Mutating a nanobody against a DUF4326 domain-containing protein

Target, a DUF4326 domain-containing protein: MKTRVVNLHVENYDIYIGRSRDGKDITNTRPTDKGWLGNPFTVKEYGRKGAIRKYKEVFYDKIEKDETFRYAVEQLKGKILGCFCKPKACHGDVIVEYLEE

Starting nanobody, numbered sequentially rather than by an antibody scheme: QVKLQQSGGGLVQPGGSLRLSCAASESIDDILLAGWYRQAPGNQRELVATIDSNGGTYYADSVKGRFTISRDNAKNTVYLQMNNLEPGDTAVYYCNLKRVSSGGVLESYWGQGTQVTVSS

Backbone model:
């Protein structure tokens, strides 16, 4: 099955990829935490393309340097990832790009 | 673990109103998404409405402008206000709550269902 990102209002999904309720994200969590794939870079502050680009930088740096994070991300292959963003482009697209290359 | 108790269904004439309630056994402050689904005999369960933790909502086209989802965190309850009911709204209605657990994994909880019948 191909990894996908869906709008959590509209479709069923397996893994939530946004920030936790208390604002934790990819920069301040471990893979066992809620929010561990959340994007700290808001569209309001950086624009949609900017927020995604900055997320990609952090994501790939962490993939490269953190074996535990890399392994945990690889376990998401084939799963349905849920966020509020779709059908608009979002940080979930970076995760899918990594898993499906 | 989280138990959901539904109430508020029944028989109503076309054009009438009903308010469905879904009371949770635990706090709903951390619920990512709450929703109402319905299933008529011979059909698949379909999404009716959802409300997220920020108050954002989604409605199926068939109920837009007639139904309103809301939540009251102080009472641990989710509501569906159904106005201007039509025979096509006849179904068993189910509430659903989704919570995020370790690693972003979703936990999903369902109410027992409540019958809504719209008939003259």
């Amino acid at each position: 099955m191909k990894t996908r990102v869906v709008n959590l209002h509209v479709e069923n999904y397996d893994i939530y990829i946004g920030r936790s309720r208390d604002g934790k994200d990819i920069t301040n969590t471990r893979p066992t935490d809620k929010g561990w794939l959340g994007n700290p870079f808001t569209v309001k502050e950086y624009g949609r393309k900017g927020a995604i680009r900055k997320y990609k930088e952090v994501f790939y740096d962490k993939i490269e340097k953190d074996e535990t994070f890399r392994y945990a991300v690889e376990q998401l292959k084939g799963k349905i990832l849920g966020c509020f963003c779709k059908p608009k482009a979002c940080h979930g697209d970076v995760i899918v790009e990594y898993l499906e290359e | 673990q989280v138990k959901l108790q539904q109430s508020g269904g029944g028989l109503v004439q076309p054009g009438g109103s009903l308010r469905l309630s879904c009371a949770a056994s635990e706090s709903i402050d951390d619920i990512l998404l709450a929703g109402w689904y319905r299933q008529a005999p011979g059909n698949q369960r379909e999404l009716v409405a959802t409300i997220d933790s920020n108050g954002g909502t989604y409605y199926a086209d068939s109920v837009k402008g007639r139904f309103t989802i809301s939540r009251d965190n102080a009472k641990n309850t989710v509501y569906l206000q159904m106005n201007n009911l039509e025979p096509g709204d006849t179904a068993v209605y189910y509430c659903n709550l989704k919570r995020v657990s370790s690693g972003g994994v979703l936990e999903s909880y369902w109410g027992q269902g409540t019958q809504v019948t719209v008939s003259s």

All structures here are computer models, and their binding effects are predicted rather than measured.

Does the variant with Thr50Asn, Tyr58Phe and Gly104Lys count as a stronger binder, a weaker binder or no change?

Prediction: A much weaker binder. In the starting nanobody, Thr50 hydrogen-bonds to target His9, Tyr58 rests against target His9 and Val10, and Gly104 pairs its backbone with that of target Tyr16. The variant cannot be placed reliably on the target, and no single mutation can be blamed. The starting design stays.

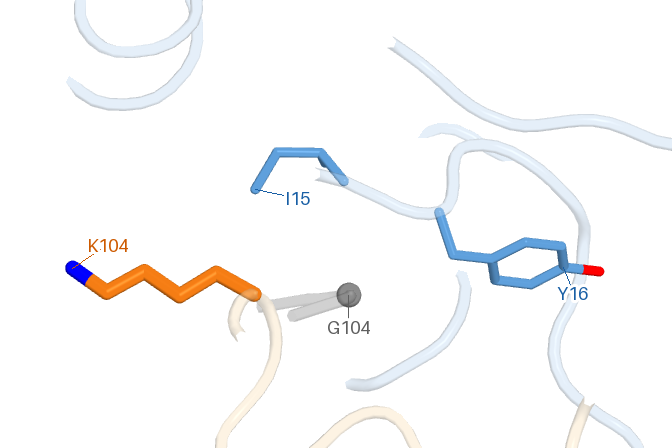
Gly104Lys is shown near target Ile15 and Tyr16, with the old residue gray, the new side chain orange and target residues blue. Here and below, any dashes link polar atoms that lie close in one sampled model; the text follows the consensus of the predictions, so the two can differ.

Do Val105Lys and Leu106Ala together bring a gain in affinity?

Prediction: Yes, affinity improves, making this the best design so far. In the binder's CDR3 loop, Ala106 keeps leucine's contact with target Tyr13 and its backbone hydrogen bond to target Asp14, while residue 105 remains peripheral. Elsewhere, binder Leu32 now meets target Leu8, and binder Ser102 hydrogen-bonds to the backbone of target Thr32. The loop may settle better, though neither mutation can be credited alone.

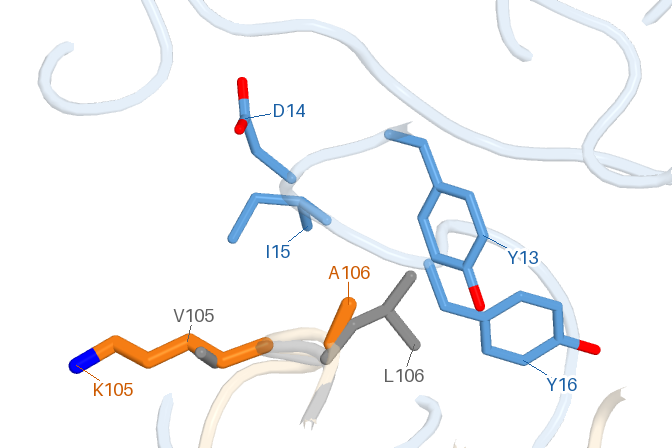
Leu106Ala and Val105Lys are shown with target Tyr13, Asp14, Ile15 and Tyr16.

Would an Asp52Met variant bind any differently from the best design so far?

Prediction: Yes, far more weakly, so it is dropped. Asp52, in the binder's CDR2, hydrogen-bonds to target His9 and lies against both His9 and Phe84. Methionine keeps the packing but loses the bond. Binder Thr50 and Ser102 also lose their bonds to the target backbone, and binder Leu32 leaves target Leu8. Nonpolar contact seems a poor substitute for a polar partner to this histidine.

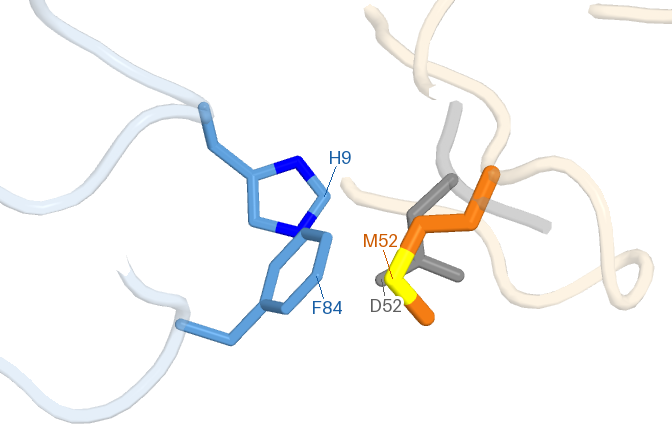
Asp52Met is shown with target His9 and Phe84.

Is binding enhanced by Thr57Ser, Lys98Arg and Lys105Val?

Prediction: Yes, it is enhanced, and all three are carried forward. Binder Lys98 lies against target Tyr13; arginine keeps that contact and also reaches target Asn12, with both packing and a hydrogen bond. Binder residues 57 and 105 only graze the target, and binder Leu32 loses touch with target Leu8. Arginine's broad, hydrogen-donating end plausibly explains the gain, but it is not tested alone.

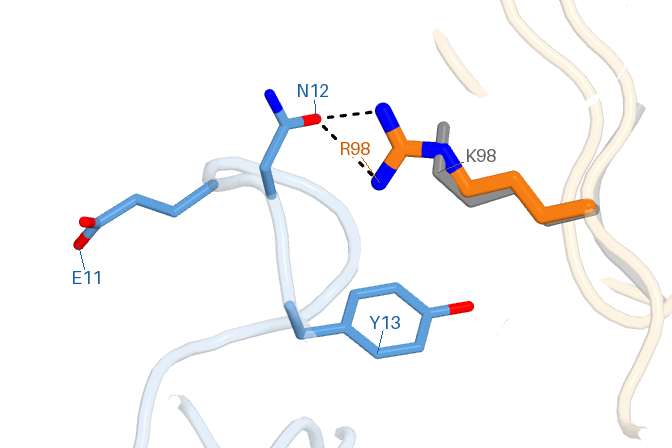
Lys98Arg is shown with target Glu11, Asn12 and Tyr13.

Does the variant with Leu33Phe, Gly56Tyr and Gly103Ala bind more tightly or more loosely than the best design so far?

Prediction: Much more loosely, and it is discarded. Beforehand, binder Leu33 sits against target Leu8 and His9, binder Gly56 skims His9, and the backbone of binder Gly103 hydrogen-bonds to target Thr32 and Trp36. Every mutation adds bulk, so crowding is possible, but there is no dependable model of the complex to show where.

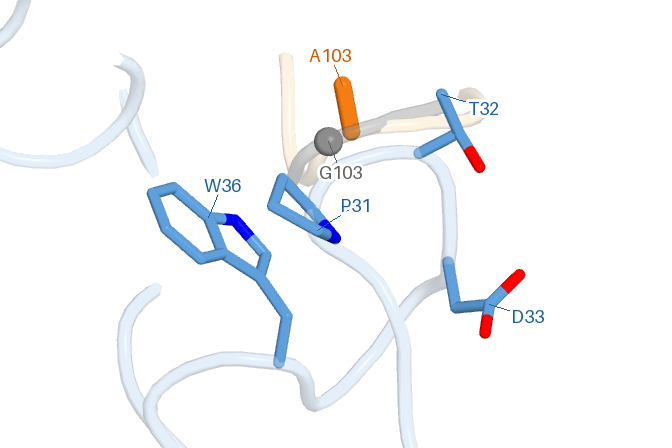
Gly103Ala is shown with target Pro31, Thr32, Asp33 and Trp36.

Do Asp29Ala, Ser101Ile and Val105Gly hurt binding?

Prediction: Yes, binding suffers, and none is kept. Binder residue 29 still hydrogen-bonds to target Arg21 through its backbone, which needs no particular side chain. Binder residues 101 and 105 stay at the fringe of the interface. The visible loss lies between them, where Ser102 no longer bonds to target Thr32.

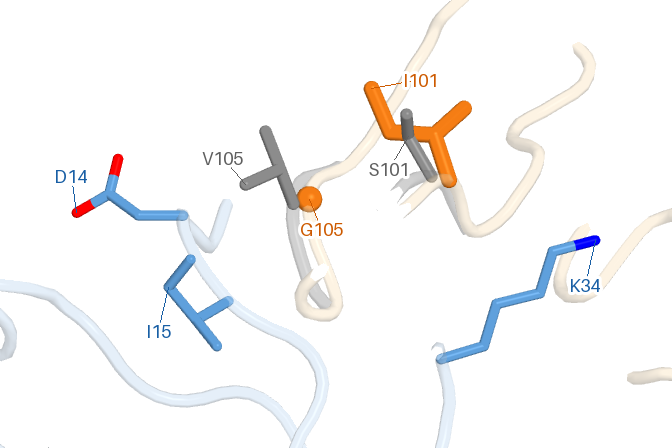
Val105Gly and Ser101Ile are shown with target Asp14, Ile15 and Lys34.

Where does Val105Gly alone belong: stronger binder, weaker binder or no change?

Prediction: Weaker binder, so valine stays. Either residue hardly meets target Asp14 and Ile15, yet this mutation is enough to remove the bond from binder Ser102 to target Thr32. Branched valine restricts backbone motion, whereas glycine frees it, so the cost may come from a less well-ordered CDR3.

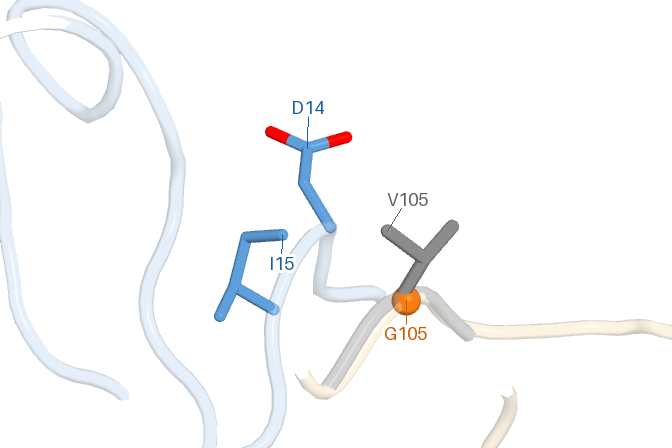
Val105Gly is shown with target Asp14 and Ile15.

Is Gly104Tyr a gain-of-affinity mutation?

Prediction: No, it sharply reduces affinity, and glycine stays. Binder Gly104 forms a backbone-to-backbone hydrogen bond with target Tyr16; with tyrosine, no trustworthy bound arrangement emerges. This close approach probably needs glycine's small size or unusual backbone angles, which also fits the earlier variant containing Gly104Lys.

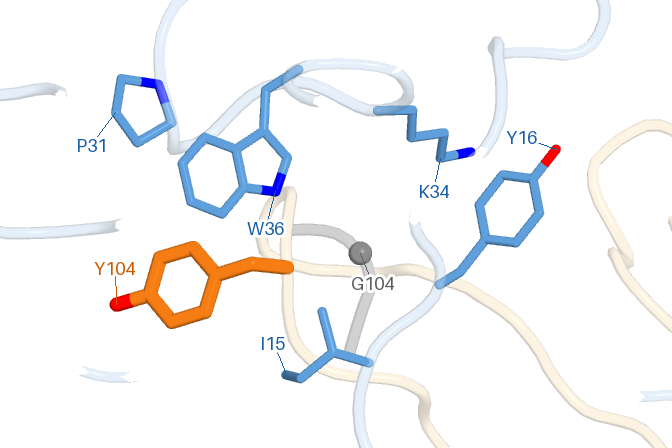
Gly104Tyr is shown with target Ile15, Tyr16, Pro31, Lys34 and Trp36.

Would Leu32His, Ser101Tyr and Ala106Ile leave the nanobody binding any differently?

Prediction: Yes, more weakly, so the variant is set aside. Binder His32 keeps leucine's contact with target Tyr16 and adds a hydrogen bond to Tyr13, but gives up Phe84. Binder residues 101 and 106 keep their contacts, and binder Gly103 gains a backbone bond to target Asp33. The added hydrogen bonds may not repay the lost nonpolar contact with an aromatic ring.

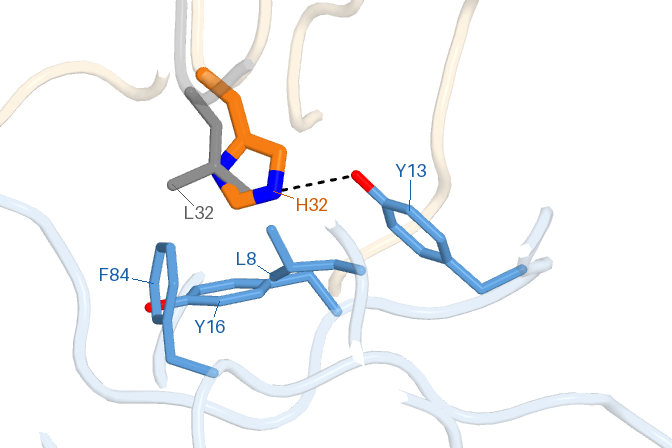
Leu32His is shown with target Leu8, Tyr13, Tyr16 and Phe84.

Is binding enhanced in the variant with Asp52Thr, Asn54Gly and Ser102Arg?

Prediction: No, it is greatly diminished, and the variant is dropped. Binder Thr52 still touches target Phe84 but loses both the bond and the packing with His9. Binder Arg102 leans on target Thr32 without serine's hydrogen bond, and binder residue 54 has no lasting contact either way. New bonds from binder Arg98 to the backbone of target Leu8 and Glu11 apparently cannot compensate.

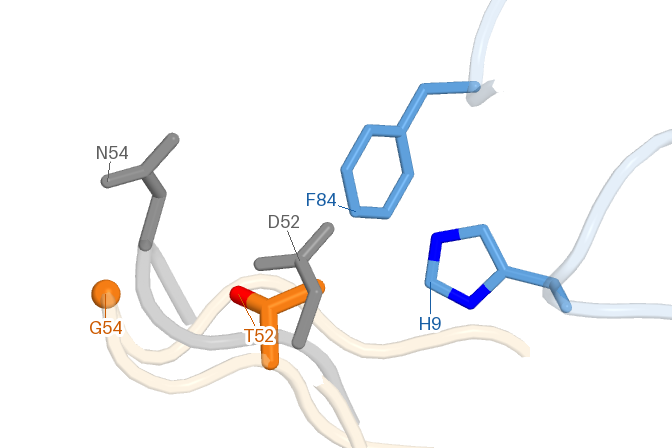
Asp52Thr and Asn54Gly are shown with target His9 and Phe84.

Does Ala106Ile alone make binding tighter or looser than in the best design so far?

Prediction: Tighter, and this becomes the best design so far. Isoleucine preserves the backbone bond to target Asp14 and extends the packing from Tyr13 to Asp14 and Ile15. Its branched, nonpolar side chain seems to cover surface that alanine cannot reach. The earlier setback involving Ala106Ile therefore probably comes from Leu32His, Ser101Tyr or both.

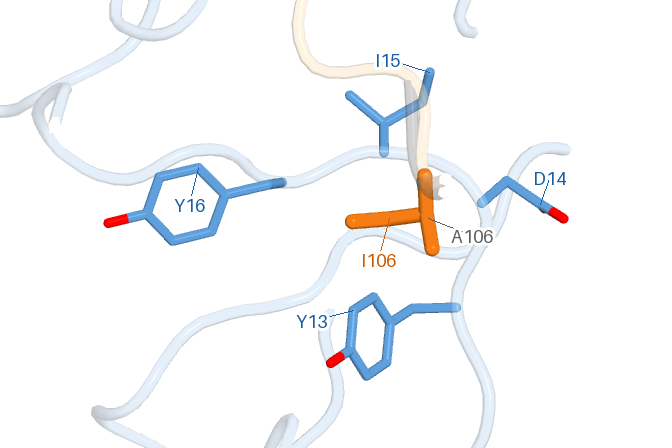
Ala106Ile is shown with target Tyr13, Asp14, Ile15 and Tyr16.

Is binding harmed by Val100Gln and Ile106Ser?

Prediction: Yes, it suffers, and neither is kept. Binder Gln100 lies against target Tyr16 and Lys34, as valine does. Small, polar Ser106 retains the backbone bond and the contact with target Tyr13, but no longer covers Asp14 and Ile15. That loss is the likelier cause, even though binder Val105 now rests on target Ile15.

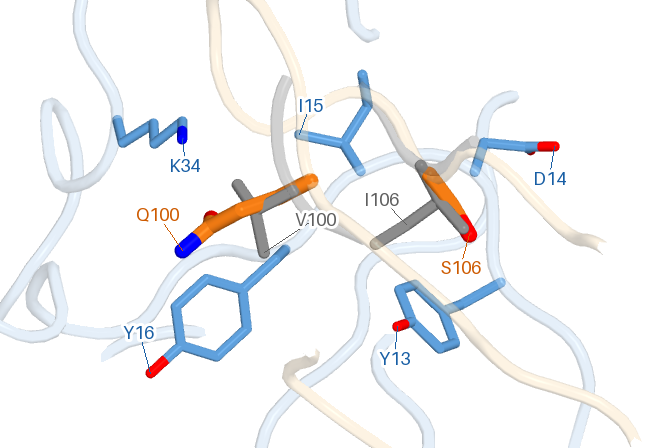
Ile106Ser and Val100Gln are shown with target Tyr13, Asp14, Ile15, Tyr16 and Lys34.

Do Gly56Gln, Ser102Tyr and Ile106Tyr give a stronger binder, a weaker binder or no change?

Prediction: A far weaker binder, which is discarded. Binder Tyr102 lacks serine's bond to target Thr32, binder Tyr106 misses target Ile15, and binder Gln56 remains marginal. Binder Leu32 gains target Leu8, but framework Leu47 leaves target Val10 and binder Thr50 loses its bond to the target's His9 backbone. The larger side chains may shift how the whole nanobody sits.

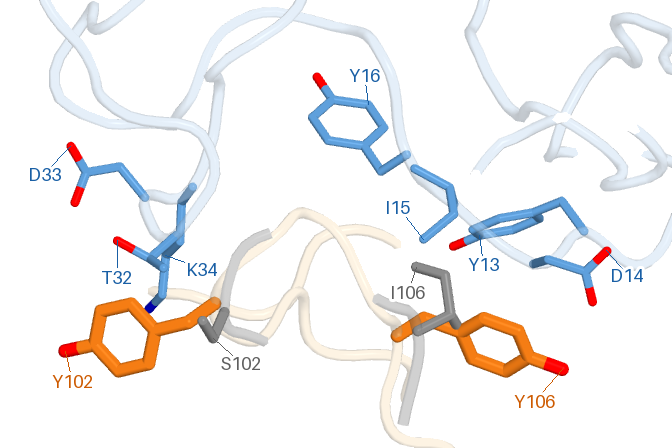
Ile106Tyr and Ser102Tyr are shown with target Tyr13 to Tyr16 and Thr32 to Lys34.

Do Asp29Glu and Gly103Val raise affinity?

Prediction: No, affinity falls steeply, and both are dropped. In the best design so far, binder Asp29 only brushes target Arg21, while binder Gly103 bonds to target Thr32 and Trp36. The variant has no reliably modelled position on the target. As with Gly103Ala, a side chain here may obstruct the backbone's approach, though neither mutation is isolated.

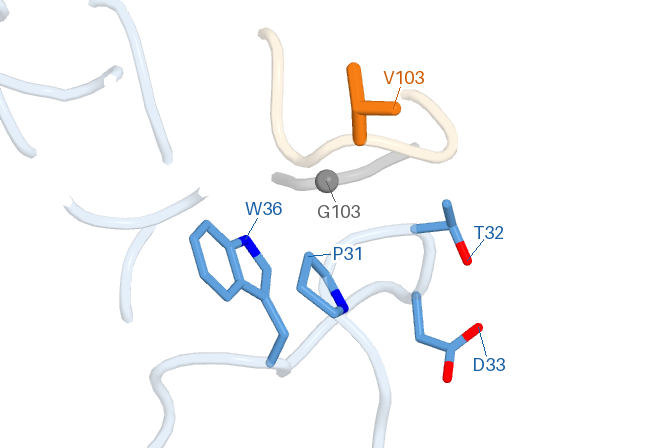
Gly103Val is shown with target Pro31, Thr32, Asp33 and Trp36.

Would Leu32Ile and Thr50Ser make any difference to binding?

Prediction: Yes, it is much weaker, so neither is kept. Binder Ile32 retains target Tyr16 and Phe84 but loses Tyr13. Binder Ser50 keeps a hydrogen bond to target His9, but loses threonine's packing there and its bond to the His9 backbone. Binder Leu47 and Ile106 also part from target Val10 and Ile15, respectively. Both mutations preserve chemical character, which suggests that exact shape matters.

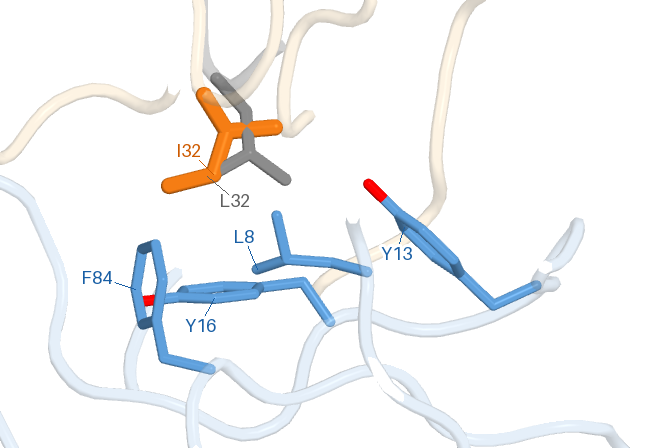
Leu32Ile is shown with target Leu8, Tyr13, Tyr16 and Phe84.

Do Arg98Leu, Gly103Ile and Ile106Trp enhance binding?

Prediction: No, they greatly diminish it, and the best design so far stands. Leucine cannot supply arginine's hydrogen bond to target Asn12, isoleucine adds bulk where glycine approaches target Thr32 and Trp36, and tryptophan may be too large beside target Tyr13 to Ile15. These are inferences from the old contacts, since the variant's placement is uncertain.

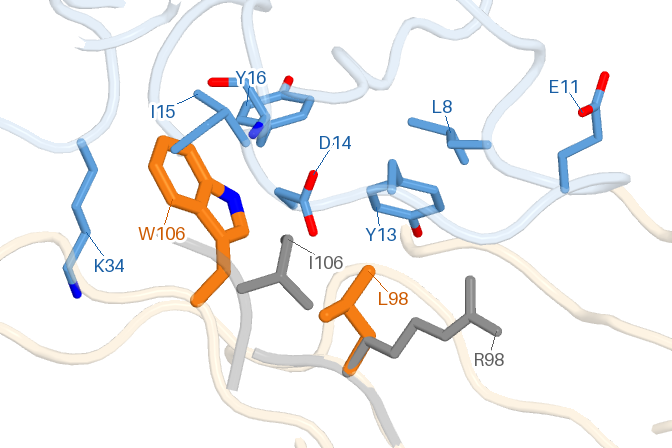
Ile106Trp and Arg98Leu are laid onto the earlier design's pose, with target Leu8, Glu11, Tyr13 to Tyr16 and Lys34.

Does the variant with Leu33Ile and Arg98Thr hold the target more tightly or more loosely?

Prediction: Far more loosely, and it is dropped. Binder Leu33 originally contacts target Leu8 and His9, and binder Arg98 engages target Asn12 and Tyr13. Now Ile33 meets target Arg53 and Glu57, while Thr98 hydrogen-bonds to target Lys54. These different partners suggest that the nanobody has been displaced from its former seat.

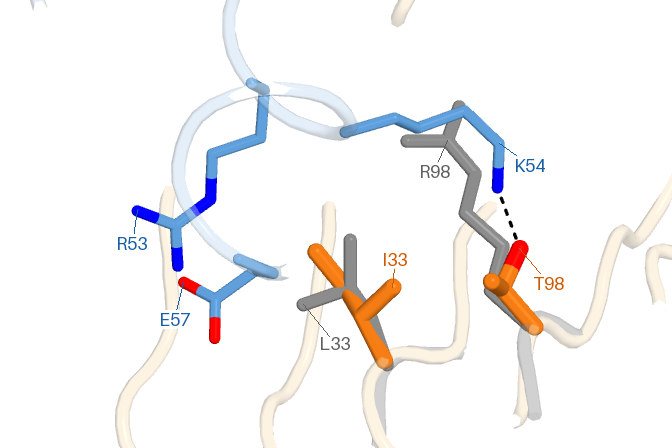
Leu33Ile and Arg98Thr are shown with target Arg53, Lys54 and Glu57, with the old binder laid onto the new pose.

The best design overall differs from the start by Thr57Ser, Lys98Arg and Leu106Ile, and is predicted to bind far better.

Final nanobody: QVKLQQSGGGLVQPGGSLRLSCAASESIDDILLAGWYRQAPGNQRELVATIDSNGGSYYADSVKGRFTISRDNAKNTVYLQMNNLEPGDTAVYYCNLRRVSSGGVIESYWGQGTQVTVSS

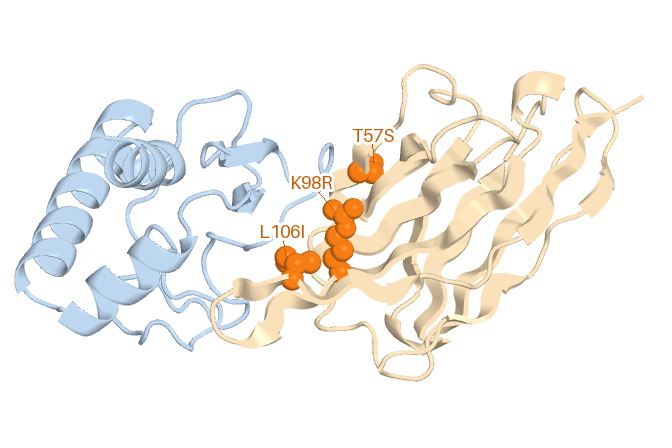
The whole final complex shows the target in pale blue, the binder in pale orange and side chains that differ from the start as orange spheres.

The predictions favor a binder that closely surrounds target His9 and Val10. Binder Thr50 and Asp52 provide short, polar side chains that hydrogen-bond to the histidine, while binder Leu33, Leu47 and Tyr58 supply nonpolar and aromatic packing. Nearby, leucine at binder position 32 fits against target Tyr13, Tyr16 and Phe84.

In the binder's CDR3, they favor arginine at 98 to reach target Asn12, serine at 102 to bond to target Thr32, and glycines at 103 and 104 for close backbone contact. Binder Val100 rests on target Tyr16 and Lys34, valine does better than glycine at 105, and branched, nonpolar isoleucine at 106 covers target Tyr13 to Ile15.

They disfavor adding side chains at binder positions 103 and 104, giving up hydrogen bonds to target His9, and trading Ile106 for a small or bulky aromatic residue. Even variants with conservative mutations at binder positions 32, 33 and 50 fare poorly. The evidence is most direct at 52, 104, 105 and 106, where mutations are modelled singly; the other preferences are inferred from contacts and combined mutations.